The binder covered a mostly helical patch of a bacterial TetR family transcriptional regulator, where aromatic side chains sat among lysines, serines and short loops.

Target sequence: MTTDSPSGKAAEILDAAELRMRRGGYDAVSFRDLAADVGIKSASVHYHFPQKTDLGAAVVERYTERMLEALGRPDDPAETVDDRLTRLCDVYRHAAVDKGLICLCCVLGSQSLDLPPPVAGAVGRFFEGLLQWTGAALGAPAVGPAPAGLDPADIVGSLQGAMVLAIATGRPELFEATRRRLLRHG

Starting binder: MDEAEGRRLLDAYIEAWAESPGGEPPPSGFTPEEREAVIAAARRLIESDDDPDGVPILVRVLDALSA

This is the structural model for those sequences.
Amino acid sequence: MTTDSPSGKAAEILDAAELRMRRGGYDAVSFRDLAADVGIKSASVHYHFPQKTDLGAAVVERYTERMLEALGRPDDPAETVDDRLTRLCDVYRHAAVDKGLICLCCVLGSQSLDLPPPVAGAVGRFFEGLLQWTGAALGAPAVGPAPAGLDPADIVGSLQGAMVLAIATGRPELFEATRRRLLRHG
Amino acid sequence: MDEAEGRRLLDAYIEAWAESPGGEPPPSGFTPEEREAVIAAARRLIESDDDPDGVPILVRVLDALSA
Repeated sequence: MTTDSPSGKAAEILDAAELRMRRGGYDAVSFRDLAADVGIKSASVHYHFPQKTDLGAAVVERYTERMLEALGRPDDPAETVDDRLTRLCDVYRHAAVDKGLICLCCVLGSQSLDLPPPVAGAVGRFFEGLLQWTGAALGAPAVGPAPAGLDPADIVGSLQGAMVLAIATGRPELFEATRRRLLRHG
Repeated sequence: MDEAEGRRLLDAYIEAWAESPGGEPPPSGFTPEEREAVIAAARRLIESDDDPDGVPILVRVLDALSA
């Protein structure tokens, strides 16, 4: 027998919470709604997550791990910098254009002044991780010449903003225009 | 007070508990009728077999509202 992870119900609660937060933000999530989504009672949600702030932080932390895993290592010397930046842009394009899913931290980032500290801290760590990944992608040894004049905050900020514009207007070509511009660096 | 209302008040109280600093029981603000309905709802759930994970918080609700 393999070792069991914690409760499978905890993972189902996190799945439901992530989806609801991506649609309506942190305050749109209630234990009653999560209980209905999972097919359990509110008291059972409390068993797995006695504090809503711990639930919120766990959702963001799991989302961060999955995002960084999808990005992979930023520093494979067999890649060009363009390969790395393409992978970054394509993770965002897949969410925004292909699936119609807004990034969790786009939603929660806009709420940062109102989020409970553990959740706000987790969102901050998401963005710091992404900035560190992007900085490493730009600066680590690579095949071919290193591009000049690129800044991790400009790249990440442009991708976040383009996703918001594309989703809010229903115009995925706005994201595609930003993606093309970022990949035409000189 | 009907059973559905007692259940809704119980669920709201558990929600408030999940947001209470330090995990302490929050003040309920229940009228005597509301308190009785919430206690009855919690007991009903404890006695059923369909929510065993929820028993610990339901027992704490009974303790808080009976004090």

Binder helix 1 lay along target F31, S42, H46 and K52, while helix 3 and the preceding loop met target K41, A43, S44, Y47 and H48. All structures and outcomes here were computed and judged at the interface, not measured.

## Design 1: D11N

D11N was computed to be strongly unfavorable. In helix 1, D11 had rested against target S42, whereas asparagine only grazed S42 and R32. Binder D51 picked up target I40, but losing a negative charge near an arginine may have mattered more.

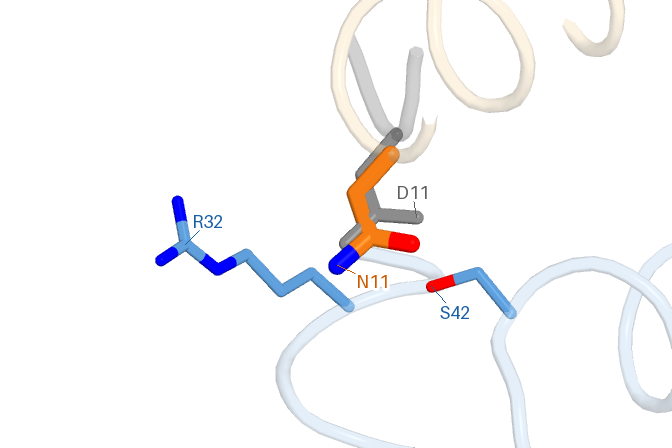
D11N near target R32 and S42, with the old side chain gray, the new one orange and target residues blue. These views use one predicted model apiece and draw its polar contacts as dashes; only those that persist from model to model count as bonds in the text.

## Design 2: R7Y/E19G/D53Q/I57Q

R7Y/E19G/D53Q/I57Q gave a far poorer predicted binder, with no reliable placement on the target. The swaps relieved a like-charge pairing with target K41, but also replaced D53, which had hydrogen-bonded to target H48, and side chains touching target A43, H46 and K52. No single swap could be blamed.

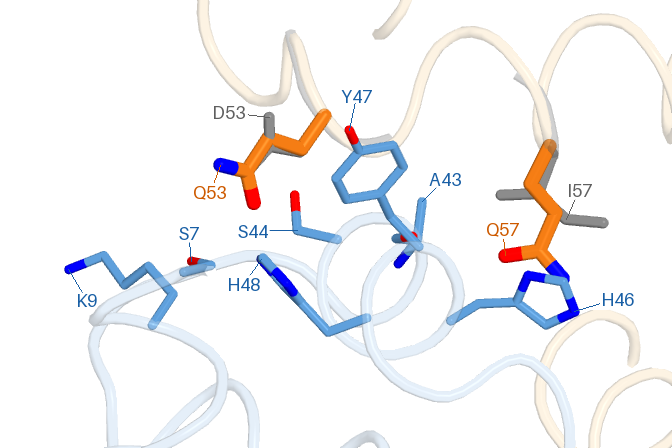
D53Q and I57Q overlaid on the earlier pose, near target A43, H46, Y47 and H48.

## Design 3: I14R/A18G/D50S/D51Q

The calculation heavily disfavored I14R/A18G/D50S/D51Q and found no convincing binding mode. I14 and A18 in helix 1 had supplied nonpolar contact with target A43, H46 and F31. Removing two loop acids beside target K41 while adding an arginine plausibly worsened the charge match too.

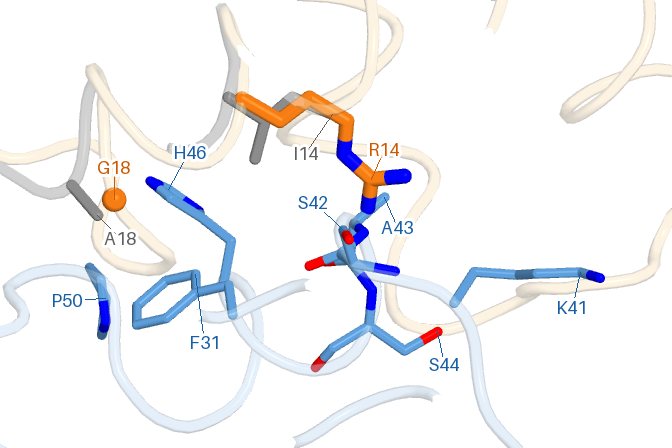
A18G and I14R superimposed on the earlier pose, with target F31, A43 and H46.

## Design 4: R7L/E15S/A18M/I57M

R7L/E15S/A18M/I57M was far inferior by the score, and its position on the target was uncertain. E15 had hydrogen-bonded to the backbone of target F31, which serine was probably too short to reach. Methionine may also have crowded the space A18 occupied against F31.

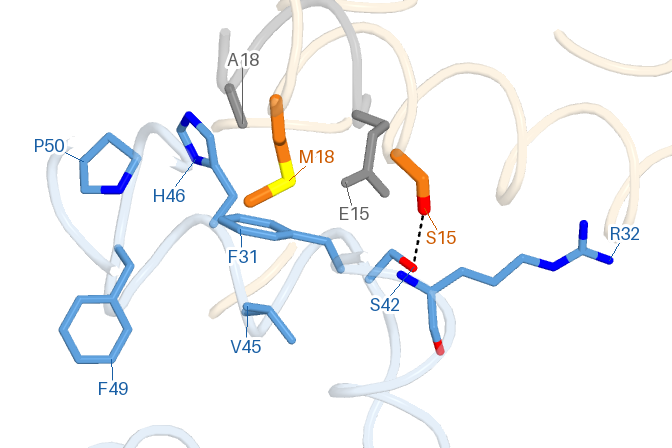
A18M and E15S near target F31, R32 and H46.

## Design 5: D11N/A18P/E19Y/L58K

A much poorer predicted binder came from D11N/A18P/E19Y/L58K, which could not be placed dependably. Besides repeating D11N, it removed an acid beside target K52 and put a charge where L58 had met target A43. Proline could also have distorted helix 1 where its backbone bonded to target Q51 and K52.

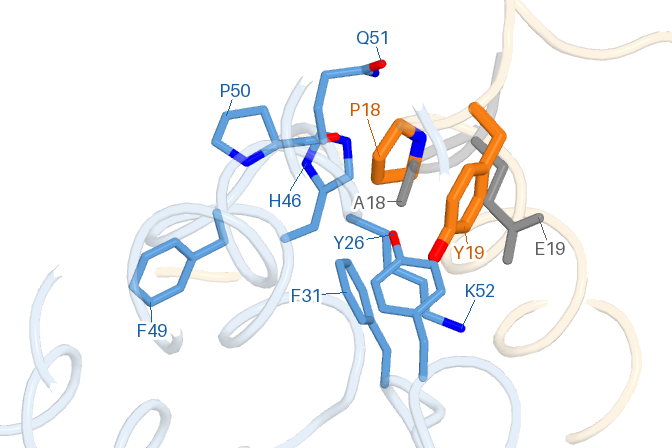
A18P and E19Y laid over the earlier pose, near target F31, Q51 and K52.

## Design 6: A18V

A18V alone was strongly disfavored by the calculation. Valine kept target F31 and K52 and reached H46, but the backbone hydrogen bond to target Q51 disappeared, as did binder I14's contact with H46. A new salt bridge from binder E15 to target R32 did not compensate. The branched side chain probably disturbed a close fit.

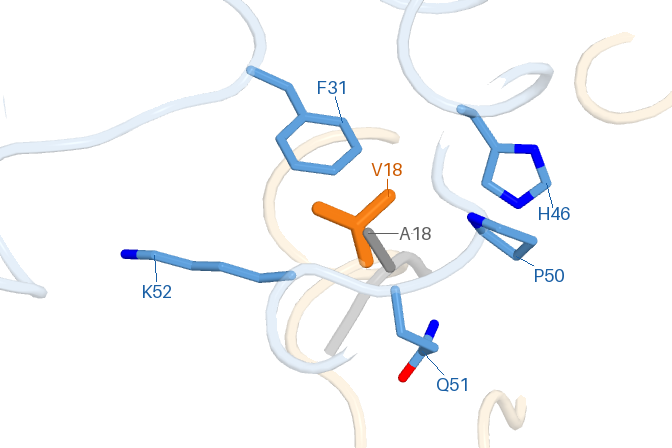
A18V among target F31, H46, Q51 and K52.

## Design 7: G54A

G54A was computed to be favorable and became the best design so far. Glycine in helix 3 had scarcely reached target A43 and S44, while alanine nestled against both and K41. Binder W17, S48 and D51 gained contacts with target H46, K41 and I40 respectively, though binder D53 left target S44. The methyl group likely filled a gap and steadied the helix.

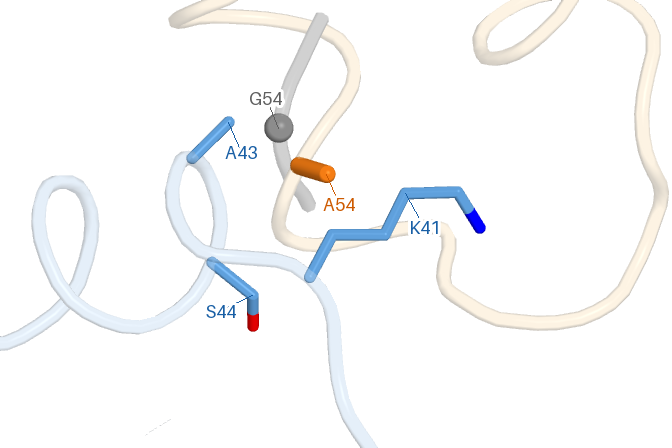
G54A beside target K41, A43 and S44.

## Design 8: P56E

Adding P56E to the G54A design made a poorer predicted binder. Glutamate touched target Y47 as proline had, but binder S48 lost its hydrogen bond to target K41, and binder D51 slipped off target I40. Proline's rigidity early in helix 3 may have helped position the preceding loop.

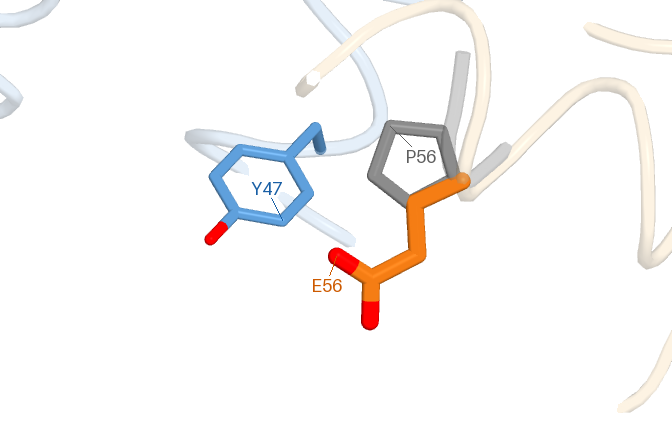
P56E next to target Y47.

## Design 9: A12E/E47A/I57T/L62I

A12E/E47A/I57T/L62I was superior by the score and was carried forward, with G54A, as the best design so far. Only position 57 touched the target steadily. Threonine gave up isoleucine's contact with target Y47 but stayed against A43 and H46, adding hydrogen bonds to H46 and the A43 backbone. Binder S48 lost its bond to target K41. The new hydroxyl was a plausible source of the gain, though I57T was never tested alone.

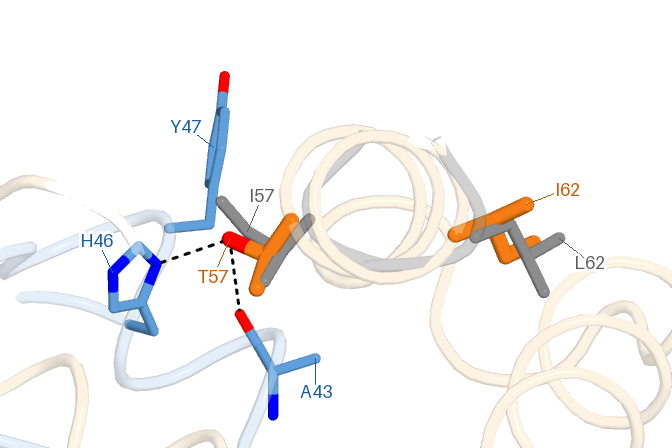
I57T and L62I, shown with target A43, H46 and Y47.

## Design 10: R7I/E15A/W17N/P56M

R7I/E15A/W17N/P56M was computed to be very unfavorable, leaving no trustworthy pose. E15 had been hydrogen-bonding to the backbone of target F31 and R32, which an alanine side chain cannot do. The rings of W17 and P56, which had lain against target H46 and Y47, were removed as well.

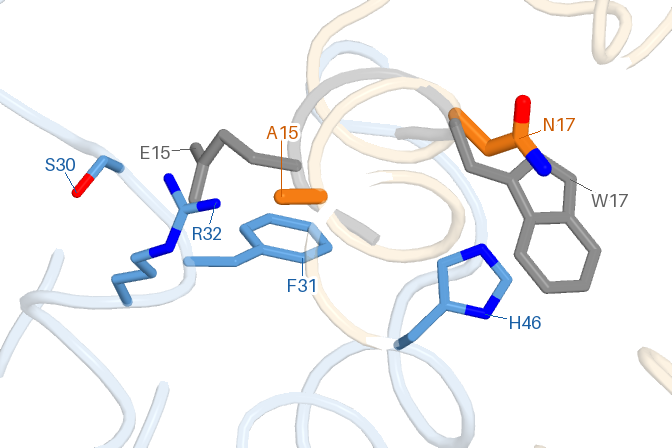
W17N and E15A near target S30, F31, R32 and H46.

## Design 11: I14R/E19D/G23A/T57Q

By the score, I14R/E19D/G23A/T57Q was far inferior, and its docking was unresolved. Both I14 and T57 had fitted against target A43 and H46, so two long polar replacements may have overfilled that shared surface.

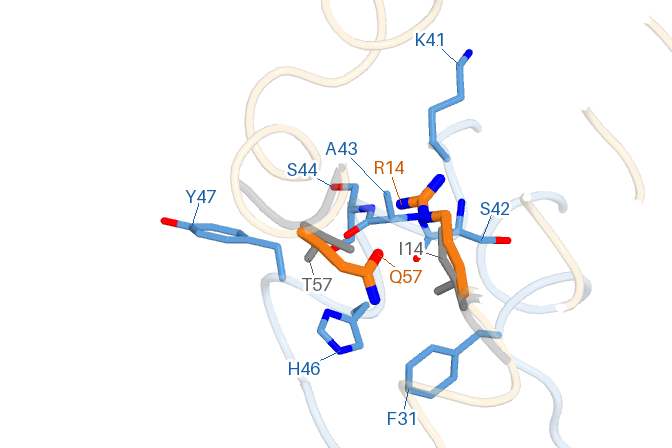
T57Q and I14R overlaid on the earlier pose, around target S42, A43 and H46.

## Design 12: I14L

The calculation disfavored I14L. Leucine retained target S42 and A43 but lost H46. Since the two side chains are isomers, this helix 1 position appeared to depend on shape as well as hydrophobicity.

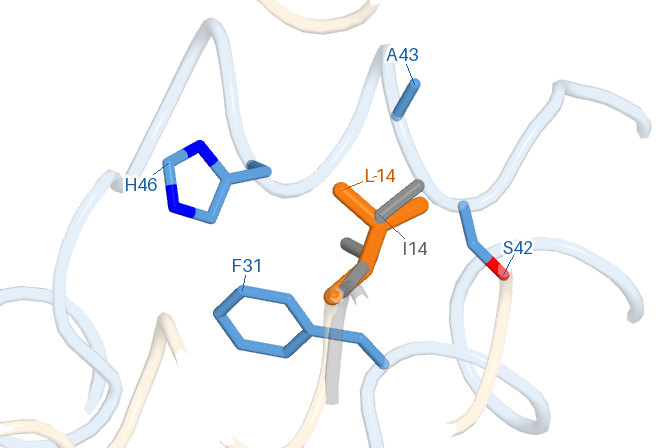
I14L with target S42, A43 and H46.

## Design 13: R8I/A18N/D50L/D53W

R8I/A18N/D50L/D53W was a much poorer predicted binder. Tryptophan reached target D4, S5 and P6 but gave up D53's hydrogen bond to H48. D50L removed a salt bridge to target K41, which binder A54 also stopped touching. N18 kept alanine's contacts and added a backbone bond to target Q51. The lost polar pairings may have outweighed these additions.

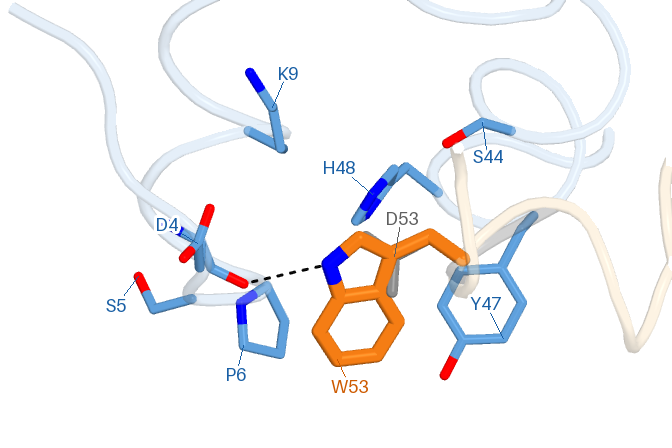
D53W near target D4, S5, P6, Y47 and H48.

## Design 14: E19L/E24D/S48A/V55N

E19L/E24D/S48A/V55N was computed to be roughly neutral and was not kept. Leucine leaned on target K52 as glutamate had, suggesting that the charge at binder position 19 was dispensable. The other swapped positions had no lasting target contact, and binder S20 gained a backbone bond to target Q51.

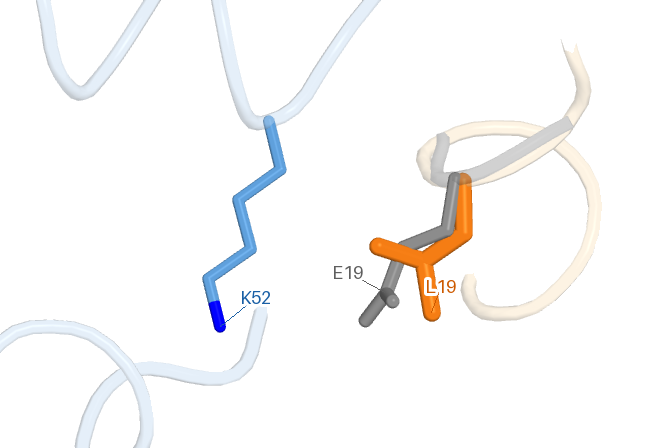
E19L beside target K52.

## Design 15: W17Y/G23Q/D53L/L58Y

W17Y/G23Q/D53L/L58Y was heavily disfavored by the calculation. Y17 kept target H46 but lost the backbone bond to Q51, although binder S20 and Q23 now engaged Q51. L53 stayed on target Y47 but could not hydrogen-bond to H48, and Y58 still met target A43. Binder L45, D51 and A54 lost packing on target I40 or K41, suggesting a wider shift.

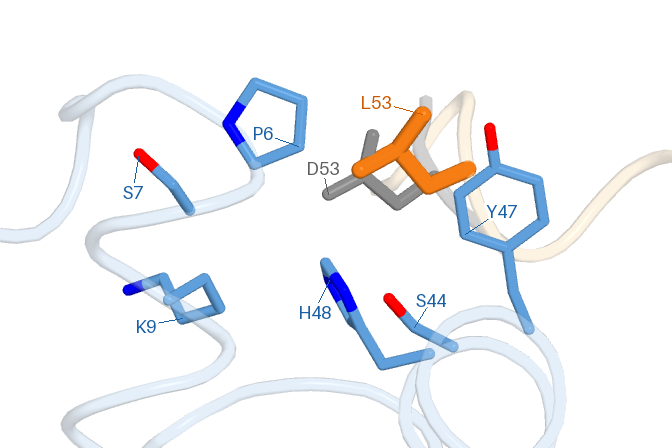
D53L near target S44, Y47 and H48.

## Design 16: A18S/G29R/L45R/T57F

A18S/G29R/L45R/T57F came out far inferior by the score. Serine preserved alanine's contacts, but phenylalanine lost T57's hydrogen bonds to target A43 and H46. L45R in helix 2 traded packing on target K41 for a possibly repulsive charge. Binder I14, D51 and A54 also lost packing, so the cause could not be isolated.

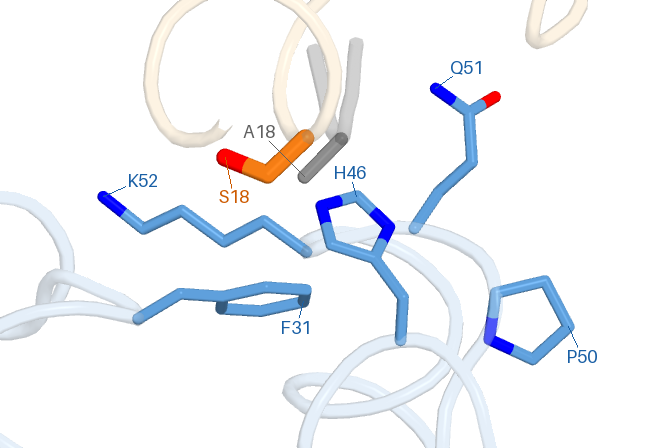
A18S among target F31, H46, Q51 and K52.

## What the target wants

The best overall was design 9, carrying A12E/E47A/G54A/I57T/L62I, a far better predicted binder than the start, with a confidently modelled interface.

Final binder: MDEAEGRRLLDEYIEAWAESPGGEPPPSGFTPEEREAVIAAARRLIASDDDPDAVPTLVRVIDALSA

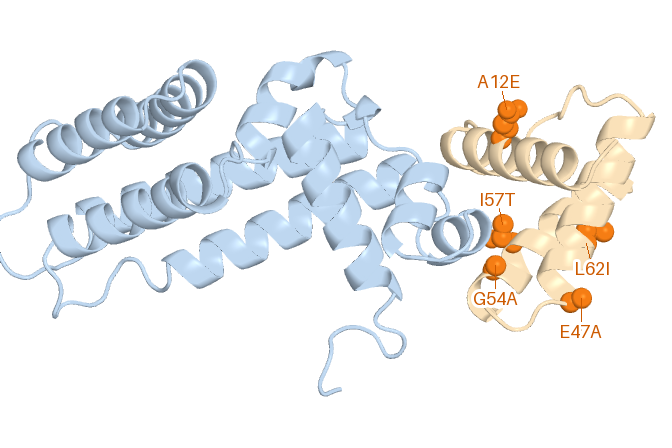
The final complex, with the target pale blue, the binder pale orange and side chains changed from the start as orange spheres.

The predictions favored a close fit around target A43 and H46. Single swaps supported alanine over glycine at binder position 54, isoleucine over leucine at 14, alanine over valine at 18, proline over glutamate at 56, and aspartate over asparagine at 11.

Evidence from combined swaps was less direct. It favored a small hydrogen-bonding threonine at 57, W17 against target H46, and acids at the polar edges: E15 at the backbone of target F31 and R32, D50 and D51 by target K41 and S44, and D53 at target H48. Binder position 19 appeared more tolerant. The calculations argued against extra bulk at 18 or 57, stripping those acids, and adding positive charge near target K41.